# Substitutions in a minibinder against AP complex subunit sigma

The target is AP complex subunit sigma from Dikarya.

Target sequence: MLRWLLVQNRQGKTRLAKFYVPFDDDEKVRLKGEVHRLVAPRDQKYQSNFVEYRNYKVVYRRYAGLFFCVCIDANDNELAYLEAIHLFVEVLDSFFGNVCELDLVFHFYKVYAILDEIFLAGEIEETSKITVLNRLDQLERLE

Starting binder: GLSFPARLYLSIVRALRAGMPPEKIYEYYENVLDPEQRRIFRRIGAEYLHLVKAGDDPAIKRALRELARQ

Co-folded model of the target and the binder:
């Protein structure tokens, strides 16, 4: 089960956060700092995109100066979540055209809509880029 | 393009019309904006948020033009 998703910049500043299980505010602040310290120093060339975090796994990708991180249960399929992160990045890039940090800030409501098309209630809901983009086009017209 | 205050108001308008609760919009921007940007965000909320609730599109457009000059 997906527990949370975070997008952070290289300085550890949060640009997107979604929590699929309850966390209080102190826990949210703590885990944001812990995740940054965990993933930011890793050598992309020599280390995997998977890291142990407490009794869970953190799956992450670096893109455009951002770290896309998800926390999953220890027995979840980390490769499926890595592909889901890749899909999320590809959809963002297609939607915004060379997505950057400021696109997340000024269009965060659409970024959350994209996220919810791919991940629903802590599960991978959609794996097709074309299907996600079509649903977003419909939302763009209704908005 | 648009100035930072105008882009921010447009983002708020679009988020509200997409059905996002105001408290989630507030939470997002309070956590990602720097102190100067937060001051702008809070001023926009105080001065222009009511126009979105009223559905007053002409007033929203006037507000966007006014903010674009800042």
């Amino acid at each position: 089960m997906l527990r949370w998703l975070l997008v952070q910049n290289r300085q550890g500043k949060t640009r997107l956060a979604k929590f699929y299980v309850p966390f209080d505010d102190d826990e949210k602040v703590r885990l944001k700092g812990e995740v940054h310290r965990l993933v930011a120093p890793r050598d992309q060339k020599y280390q995997s995109n998977f890291v142990e975090y407490r009794n869970y796994k953190v799956v992450y990708r670096r893109y455009a100066g951002l770290f896309f991180c998800v926390c999953i249960d220890a027995n979840d399929n980390e490769l499926a979540y890595l592909e889901a992160i890749h899909l999320f990045v590809e959809v963002l890039d297609s939607f915004f055209g060379n997505v950057c940090e400021l696109d997340l800030v000024f269009h965060f409501y659409k970024v959350y809509a994209i996220l919810d098309e791919i991940f629903l209630a802590g599960e991978i809901e959609e794996t097709s880029k074309i299907t996600v983009l079509n649903r977003l086009d419909q939302l763009e017209r209704l908005e | 393009g648009l100035s930072f205050p105008a882009r921010l108001y447009l983002s708020i308008v679009r988020a509200l019309r997409a059905g996002m609760p105001p408290e989630k919009i507030y939470e997002y921007y309070e956590n990602v904006l720097d102190p100067e940007q937060r001051r702008i965000f809070r001023r926009i909320g105080a001065e222009y948020l009511h126009l979105v609730k009223a559905g007053d599109d002409p007033a929203i457009k006037r507000a966007l033009r006014e903010l674009a000059r800042q």

Every structure and effect here is a computed prediction, and none has been confirmed by experiment.

## Design 1: leucine in place of Phe4 and Tyr28

These binder residues lie in helices 1 and 2, with no reliable contacts because the starting binder cannot be confidently placed on the target. The substitutions are predicted to weaken binding. Placement stays uncertain, leaving no structural explanation, and the starting sequence remains the working design.

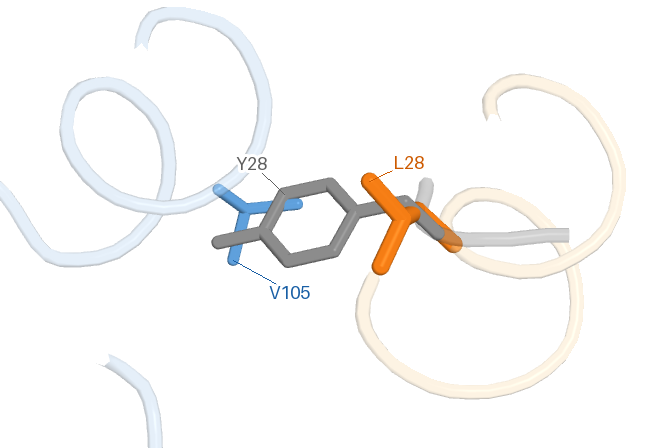
Leucine in place of Tyr28 near target Val105, with the old binder laid onto the new pose, the old side chain gray, the new orange and target residues blue. Dashes in these pictures mark polar contacts in a single prediction; the discussion ignores those that don't recur across predictions.

## Design 2: histidine in place of Tyr28

Binder Tyr28, still without defined partners, changes alone. Histidine is predicted to strengthen binding, and this becomes the working design. The binder now settles, with His28 against target Val105, Phe108 and Tyr112, hydrogen bonding to Tyr112 and the Val105 backbone. A compact polar ring probably suits this mix of hydrophobic surface and polar groups.

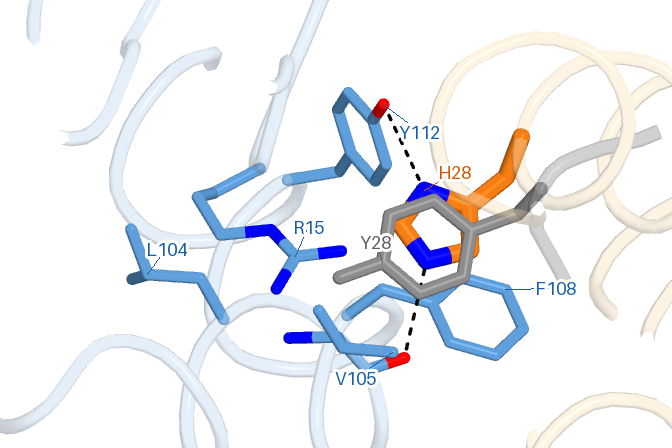
Histidine in place of Tyr28, with target Val105, Phe108 and Tyr112.

## Design 3: valine in place of Ile25, glutamine in place of His28

In binder helix 2, Ile25 shares target Phe108 with His28. Predicted binding weakens sharply, and the pose becomes unreliable. Shortening one side chain and removing the other's ring may leave Phe108 poorly covered.

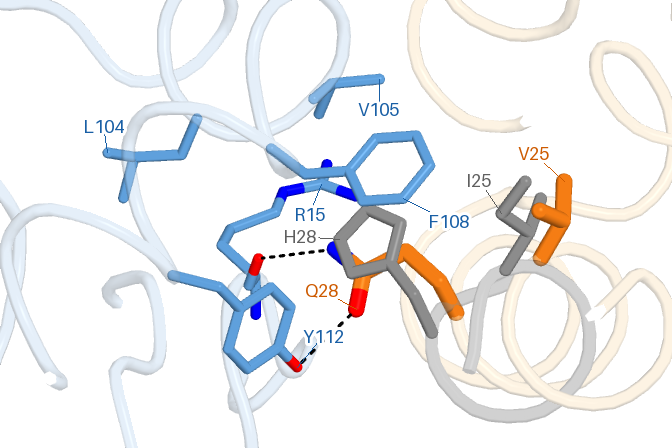
Valine in place of Ile25 and glutamine in place of His28, with target Val105, Phe108 and Tyr112.

## Design 4: tyrosine in place of His28, isoleucine in place of Val32

Binder His28 contacts target Val105, Phe108 and Tyr112, while binder Val32 meets target Thr14 and Arg15. The pair is predicted to weaken binding. Tyr28 keeps the packing but hydrogen bonds to the target's Arg15 and Leu104 backbones instead, and Ile32 also reaches Val105. Binder Asn31 loses target Ala17 and Lys32, suggesting that the larger residues shift helix 2.

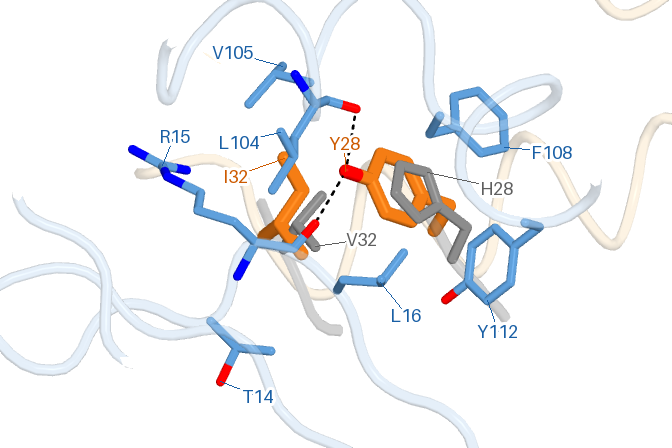
Tyrosine in place of His28 and isoleucine in place of Val32, with target Thr14, Arg15, Leu104 and Val105.

## Design 5: glutamate in place of Lys24, tyrosine in place of His28

Binder Lys24, in helix 2, has no lasting target contact, unlike His28 at Val105, Phe108 and Tyr112. Modelled binding weakens. Glu24 finds no partner, Tyr28 again bonds to the target's Arg15 and Leu104 backbones, and binder Asn31 leaves target Ala17. Either the longer ring or the charge reversal could be responsible.

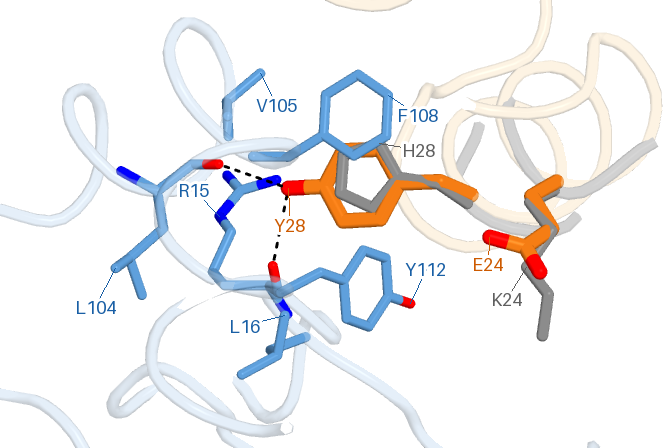
Glutamate in place of Lys24 and tyrosine in place of His28, with target Arg15, Leu16 and Leu104.

## Design 6: tyrosine in place of His28, leucine in place of Tyr29

Both original binder residues touch target Phe108 and hydrogen bond to the Val105 backbone. Predicted binding is essentially unchanged, so design 2 stays. Both bonds vanish, but the new residues still cover Phe108, while binder Ser11 gains Phe108 and binder Val32 gains target Leu16. This packing may compensate, making tyrosine at 28 tolerable with a smaller neighbour.

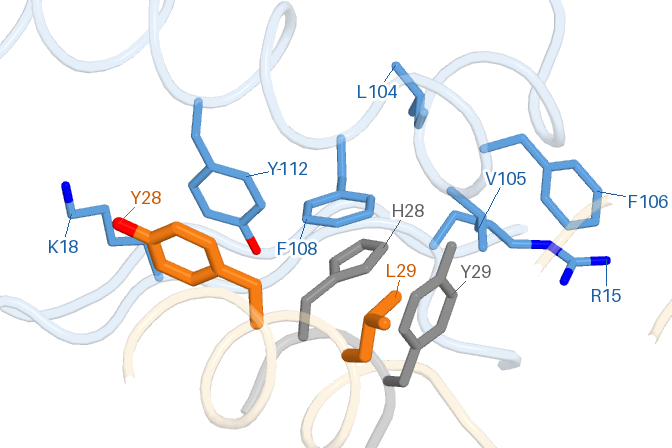
Tyrosine in place of His28 and leucine in place of Tyr29, with target Val105, Phe108 and Tyr112.

## Design 7: phenylalanine in place of Leu8, tyrosine in place of Arg14

On binder helix 1, Leu8 grazes target Phe106 and Arg14 rests against target Tyr109. The substitutions are predicted to weaken binding. Phe8 meets Phe106 more fully and Tyr14 keeps Tyr109, but binder Tyr29 loses its hydrogen bond. The added rings may nudge the binder out of position.

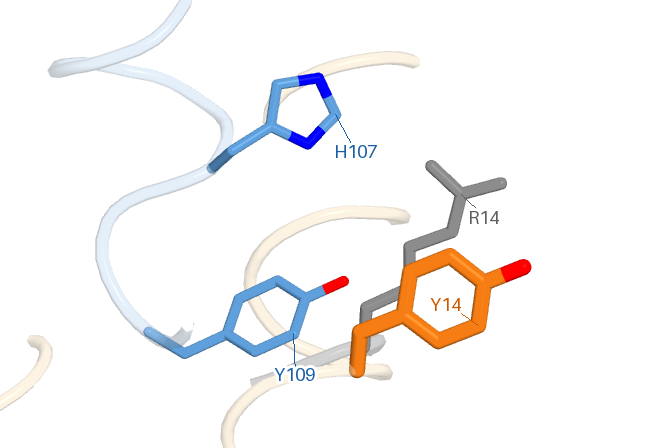
Tyrosine in place of Arg14, with target His107 and Tyr109.

## Design 8: glutamine in place of Glu27, phenylalanine in place of His28

Binder Glu27 brushes target Lys28, and neighbouring His28 bonds to target Val105 and Tyr112. A large loss of binding is predicted, with no dependable pose. Phenylalanine cannot form histidine's hydrogen bonds and glutamine removes a charge near the lysine; either could contribute.

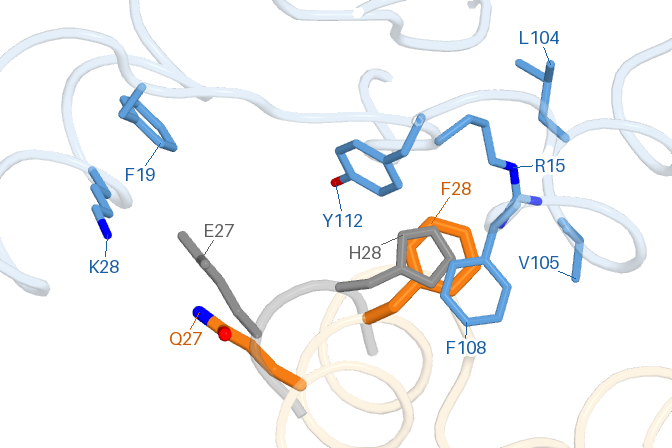
Glutamine in place of Glu27 and phenylalanine in place of His28, with target Lys28, Val105 and Tyr112.

## Design 9: aspartate in place of Asn31

Asn31, in binder helix 2, lies against target Ala17 and hydrogen bonds to target Lys32. Aspartate is predicted to weaken binding. It forms a salt bridge with Lys32 but leaves Ala17, while binder His28 loses target Tyr112 and binder Val32 loses target Thr14. The charge pair apparently cannot repay the lost packing.

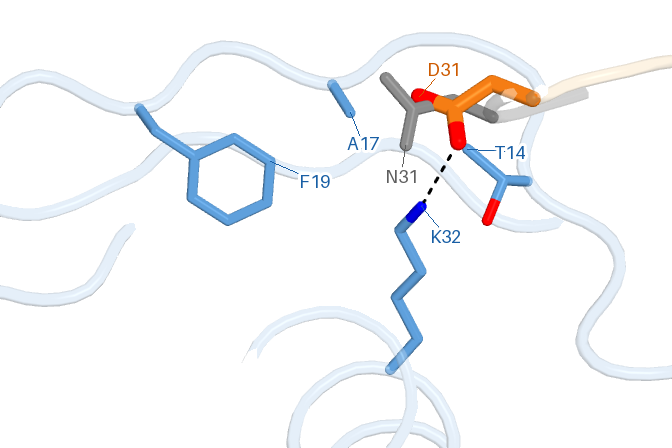
Aspartate in place of Asn31, with target Thr14, Ala17 and Lys32.

## Design 10: tryptophan in place of Ala15, glutamine in place of Asn31

Ala15, in binder helix 1, sits against target Phe108 and Tyr109; Asn31 meets target Ala17 and Lys32. Computed binding weakens greatly, and the binder loses its defined position. Tryptophan plausibly overfills alanine's space, though glutamine's share is unknown.

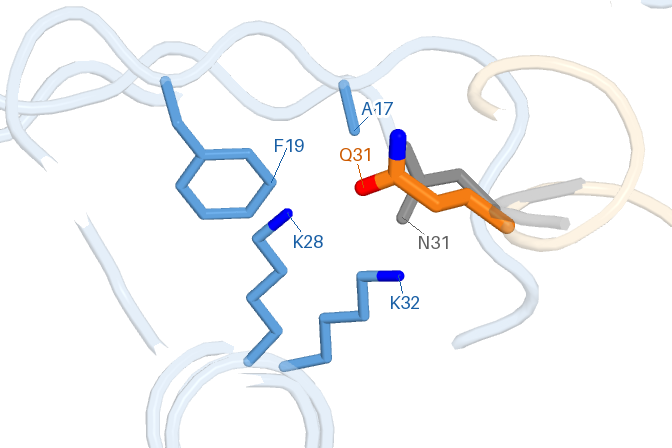
Glutamine in place of Asn31, with target Ala17 and Lys32.

## Design 11: valine in place of Ser11

Ser11, in binder helix 1, contacts target Phe106. This single substitution is predicted to weaken binding severely, leaving no trustworthy pose. Valine removes the hydroxyl and adds a branch near the backbone, which may crowd a close approach.

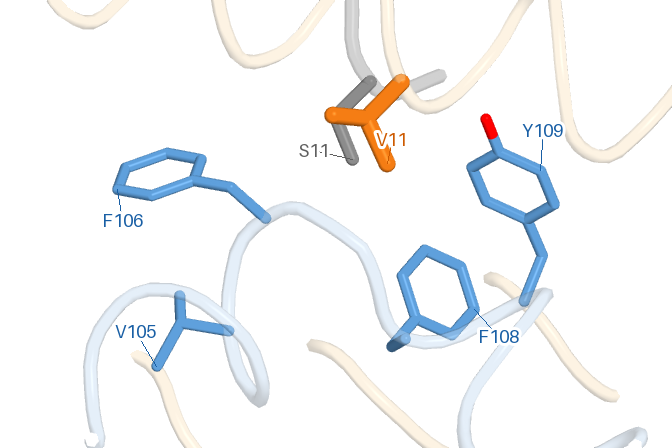
Valine in place of Ser11, with target Phe106 and Phe108.

## Design 12: threonine in place of Ser11

Here the binder's serine beside target Phe106 gains only a methyl group. Predicted binding again weakens steeply, and placement is uncertain. Since threonine keeps the hydroxyl, the branching it shares with valine is the likelier problem.

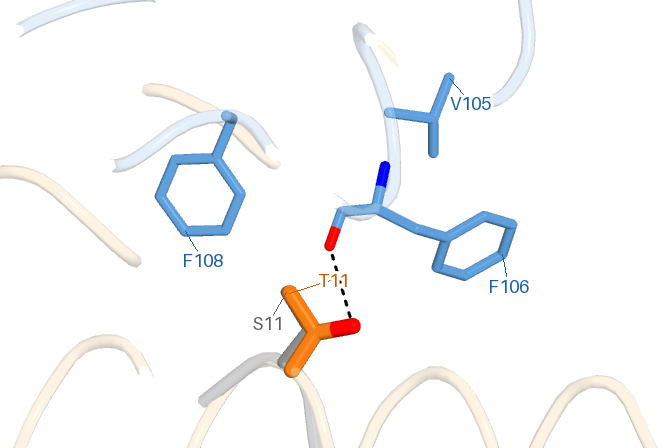
Threonine in place of Ser11, with target Val105, Phe106 and Phe108.

## Design 13: phenylalanine in place of Leu8, proline in place of Tyr29

Binder Leu8 skims target Phe106, while Tyr29 touches Phe108 and bonds to the Val105 backbone. Weaker binding is predicted. Phe8 reaches Val105 and Phe106, but Pro29 holds no target contact and binder His28 loses its bond to Tyr112. Proline may also distort helix 2.

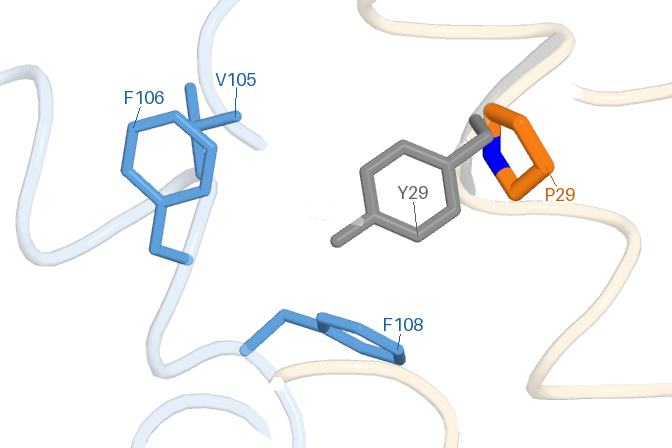
Proline in place of Tyr29, with target Val105, Phe106 and Phe108.

## Design 14: alanine in place of Phe4, tryptophan in place of His28

Binder Phe4 leans on target Phe106, and His28 fits against Val105, Phe108 and Tyr112. Together the substitutions are predicted to weaken binding drastically. No convincing pose remains; lost aromatic contact at 4 and excess bulk at 28 are both possible causes.

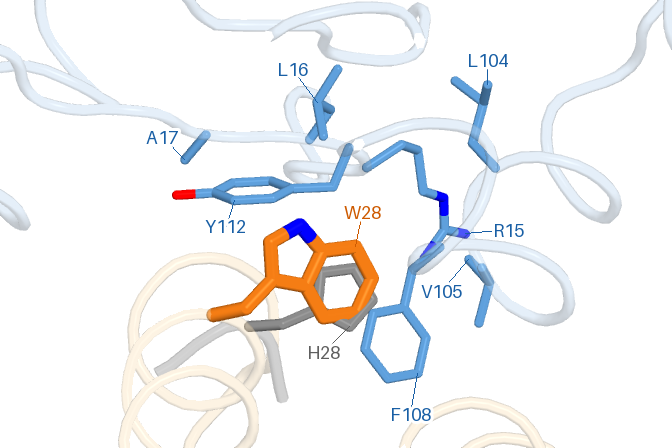
Tryptophan in place of His28, with target Arg15, Val105, Phe108 and Tyr112.

## Design 15: tryptophan in place of His28

This time binder Phe4 stays, and only the histidine at target Val105, Phe108 and Tyr112 changes. Modelled binding is much weaker, again without a settled pose. Tryptophan alone is therefore enough, probably because its double ring is too broad here.

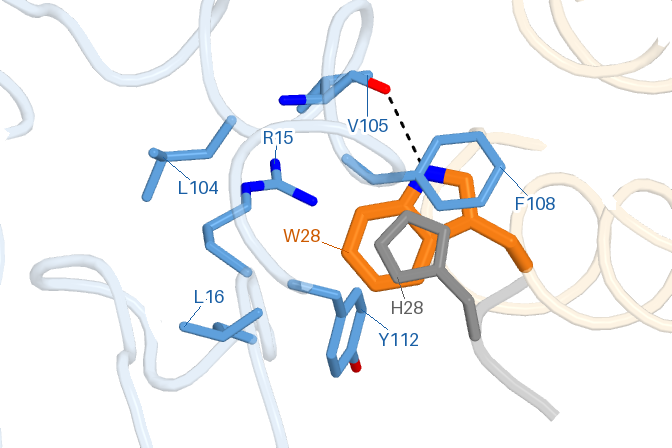
Tryptophan in place of His28, with target Leu104, Val105, Phe108 and Tyr112.

## Design 16: phenylalanine in place of Met20 and Tyr29

Met20, in the loop after binder helix 1, touches target Phe108 and Tyr109; Tyr29 meets Phe108 and the Val105 backbone. The pair is predicted to strengthen binding and joins His28 in the working design. Phe20 extends the loop's contact to target Tyr112, and Phe29 keeps Phe108 without the hydrogen bond. Fuller aromatic packing is a likely reason, though neither substitution is tested alone.

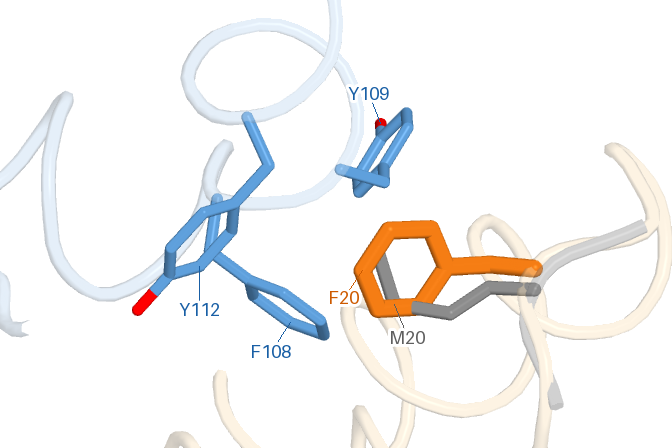
Phenylalanine in place of Met20, with target Phe108, Tyr109 and Tyr112.

## Design 17: serine in place of Asn31, arginine in place of Gln37

Binder Asn31 engages target Ala17 and Lys32, while Gln37, in helix 3, just reaches target Lys13. Predicted binding weakens heavily. Ser31 only grazes target Thr14 and Lys32, Arg37 finds no steady partner, and binder His28 loses Tyr112. Serine may be too short, and a new salt bridge from binder Glu27 to target Lys28 does not compensate.

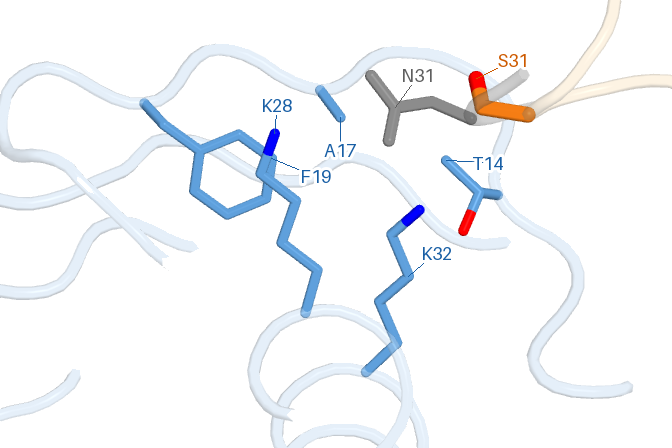
Serine in place of Asn31, with target Thr14, Ala17, Lys28 and Lys32.

## Design 18: glycine in place of Arg14, methionine in place of Asn31

Binder Arg14 lies along target Tyr109, and Asn31 spans target Ala17 and Lys32. Stronger binding is predicted, so both substitutions enter the working design. Met31 gives up Lys32 and spreads over target Thr14, Leu16 and Ala17, while Gly14 hardly meets Tyr109. Binder His28 loses Tyr112, so that contact seems dispensable. Methionine's flexible hydrophobic chain plausibly suits this patch, but glycine's contribution cannot be separated.

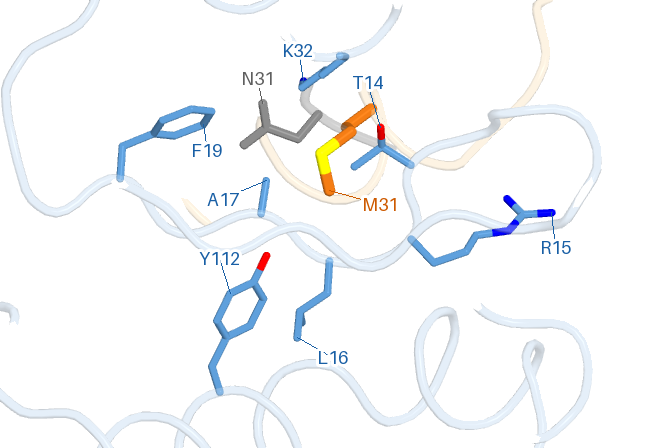
Methionine in place of Asn31, with target Thr14, Leu16, Ala17 and Lys32.

## Design 19: tyrosine in place of Phe29, glutamate in place of Asp57

Binder Phe29 rests on target Phe108, whereas Asp57, in helix 4, has no stable target contact. The substitutions are predicted to weaken binding. Tyr29 keeps Phe108 without regaining its hydrogen bond, and Glu57 stays unengaged. The contacts do not explain the decline.

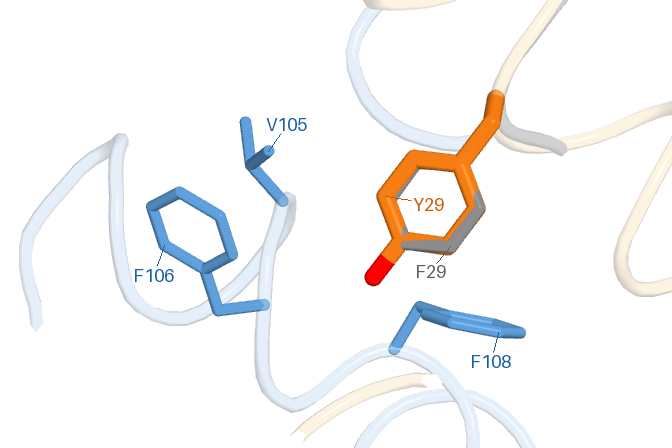
Tyrosine in place of Phe29, with target Val105, Phe106 and Phe108.

## The final design

Design 18 is the best overall, carrying Gly14, Phe20, His28, Phe29 and Met31. Its interface is confidently modelled, and its predicted binding is far stronger than the start's.

Final binder: GLSFPARLYLSIVGALRAGFPPEKIYEHFEMVLDPEQRRIFRRIGAEYLHLVKAGDDPAIKRALRELARQ

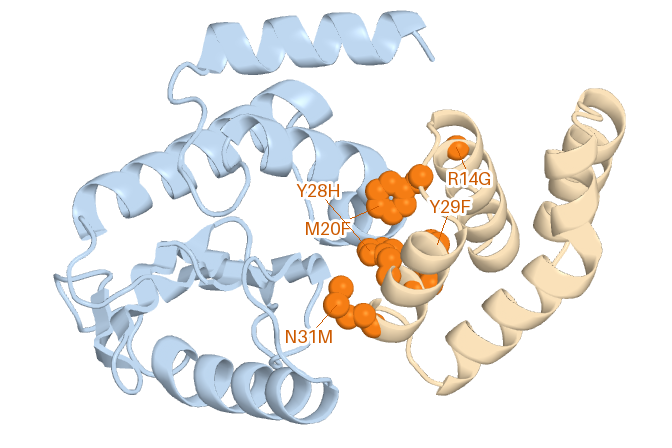
The final complex, with the target pale blue, the binder pale orange and side chains that differ from the start as orange spheres.

## What this target wants

The predictions favor close, mostly hydrophobic cover of the target's helical residues Val105, Phe106, Phe108, Tyr109 and Tyr112. Binder Phe4, Arg7 and Ser11 meet Phe106, with the small, unbranched serine hydrogen bonding to its backbone. Binder alanines at 15 and 18 lie against Tyr109, and hydrophobic Phe20, Ile25 and Phe29 gather around Phe108.

At binder position 28 they favor histidine, a compact ring that bonds to the Val105 backbone. Nearby, hydrophobic Met31 covers target Thr14, Leu16 and Ala17, while binder Val32 touches Val105 and makes a backbone hydrogen bond to target Arg15.

The clearest things to avoid, each tested alone, are valine or threonine at 11, tryptophan at 28 and aspartate at 31. Paired substitutions also caution against bulk at 15, proline at 29, serine at 31, and glutamine or phenylalanine at 28. Neither new salt bridge comes with stronger predicted binding, suggesting that fit matters more here than added charge pairs.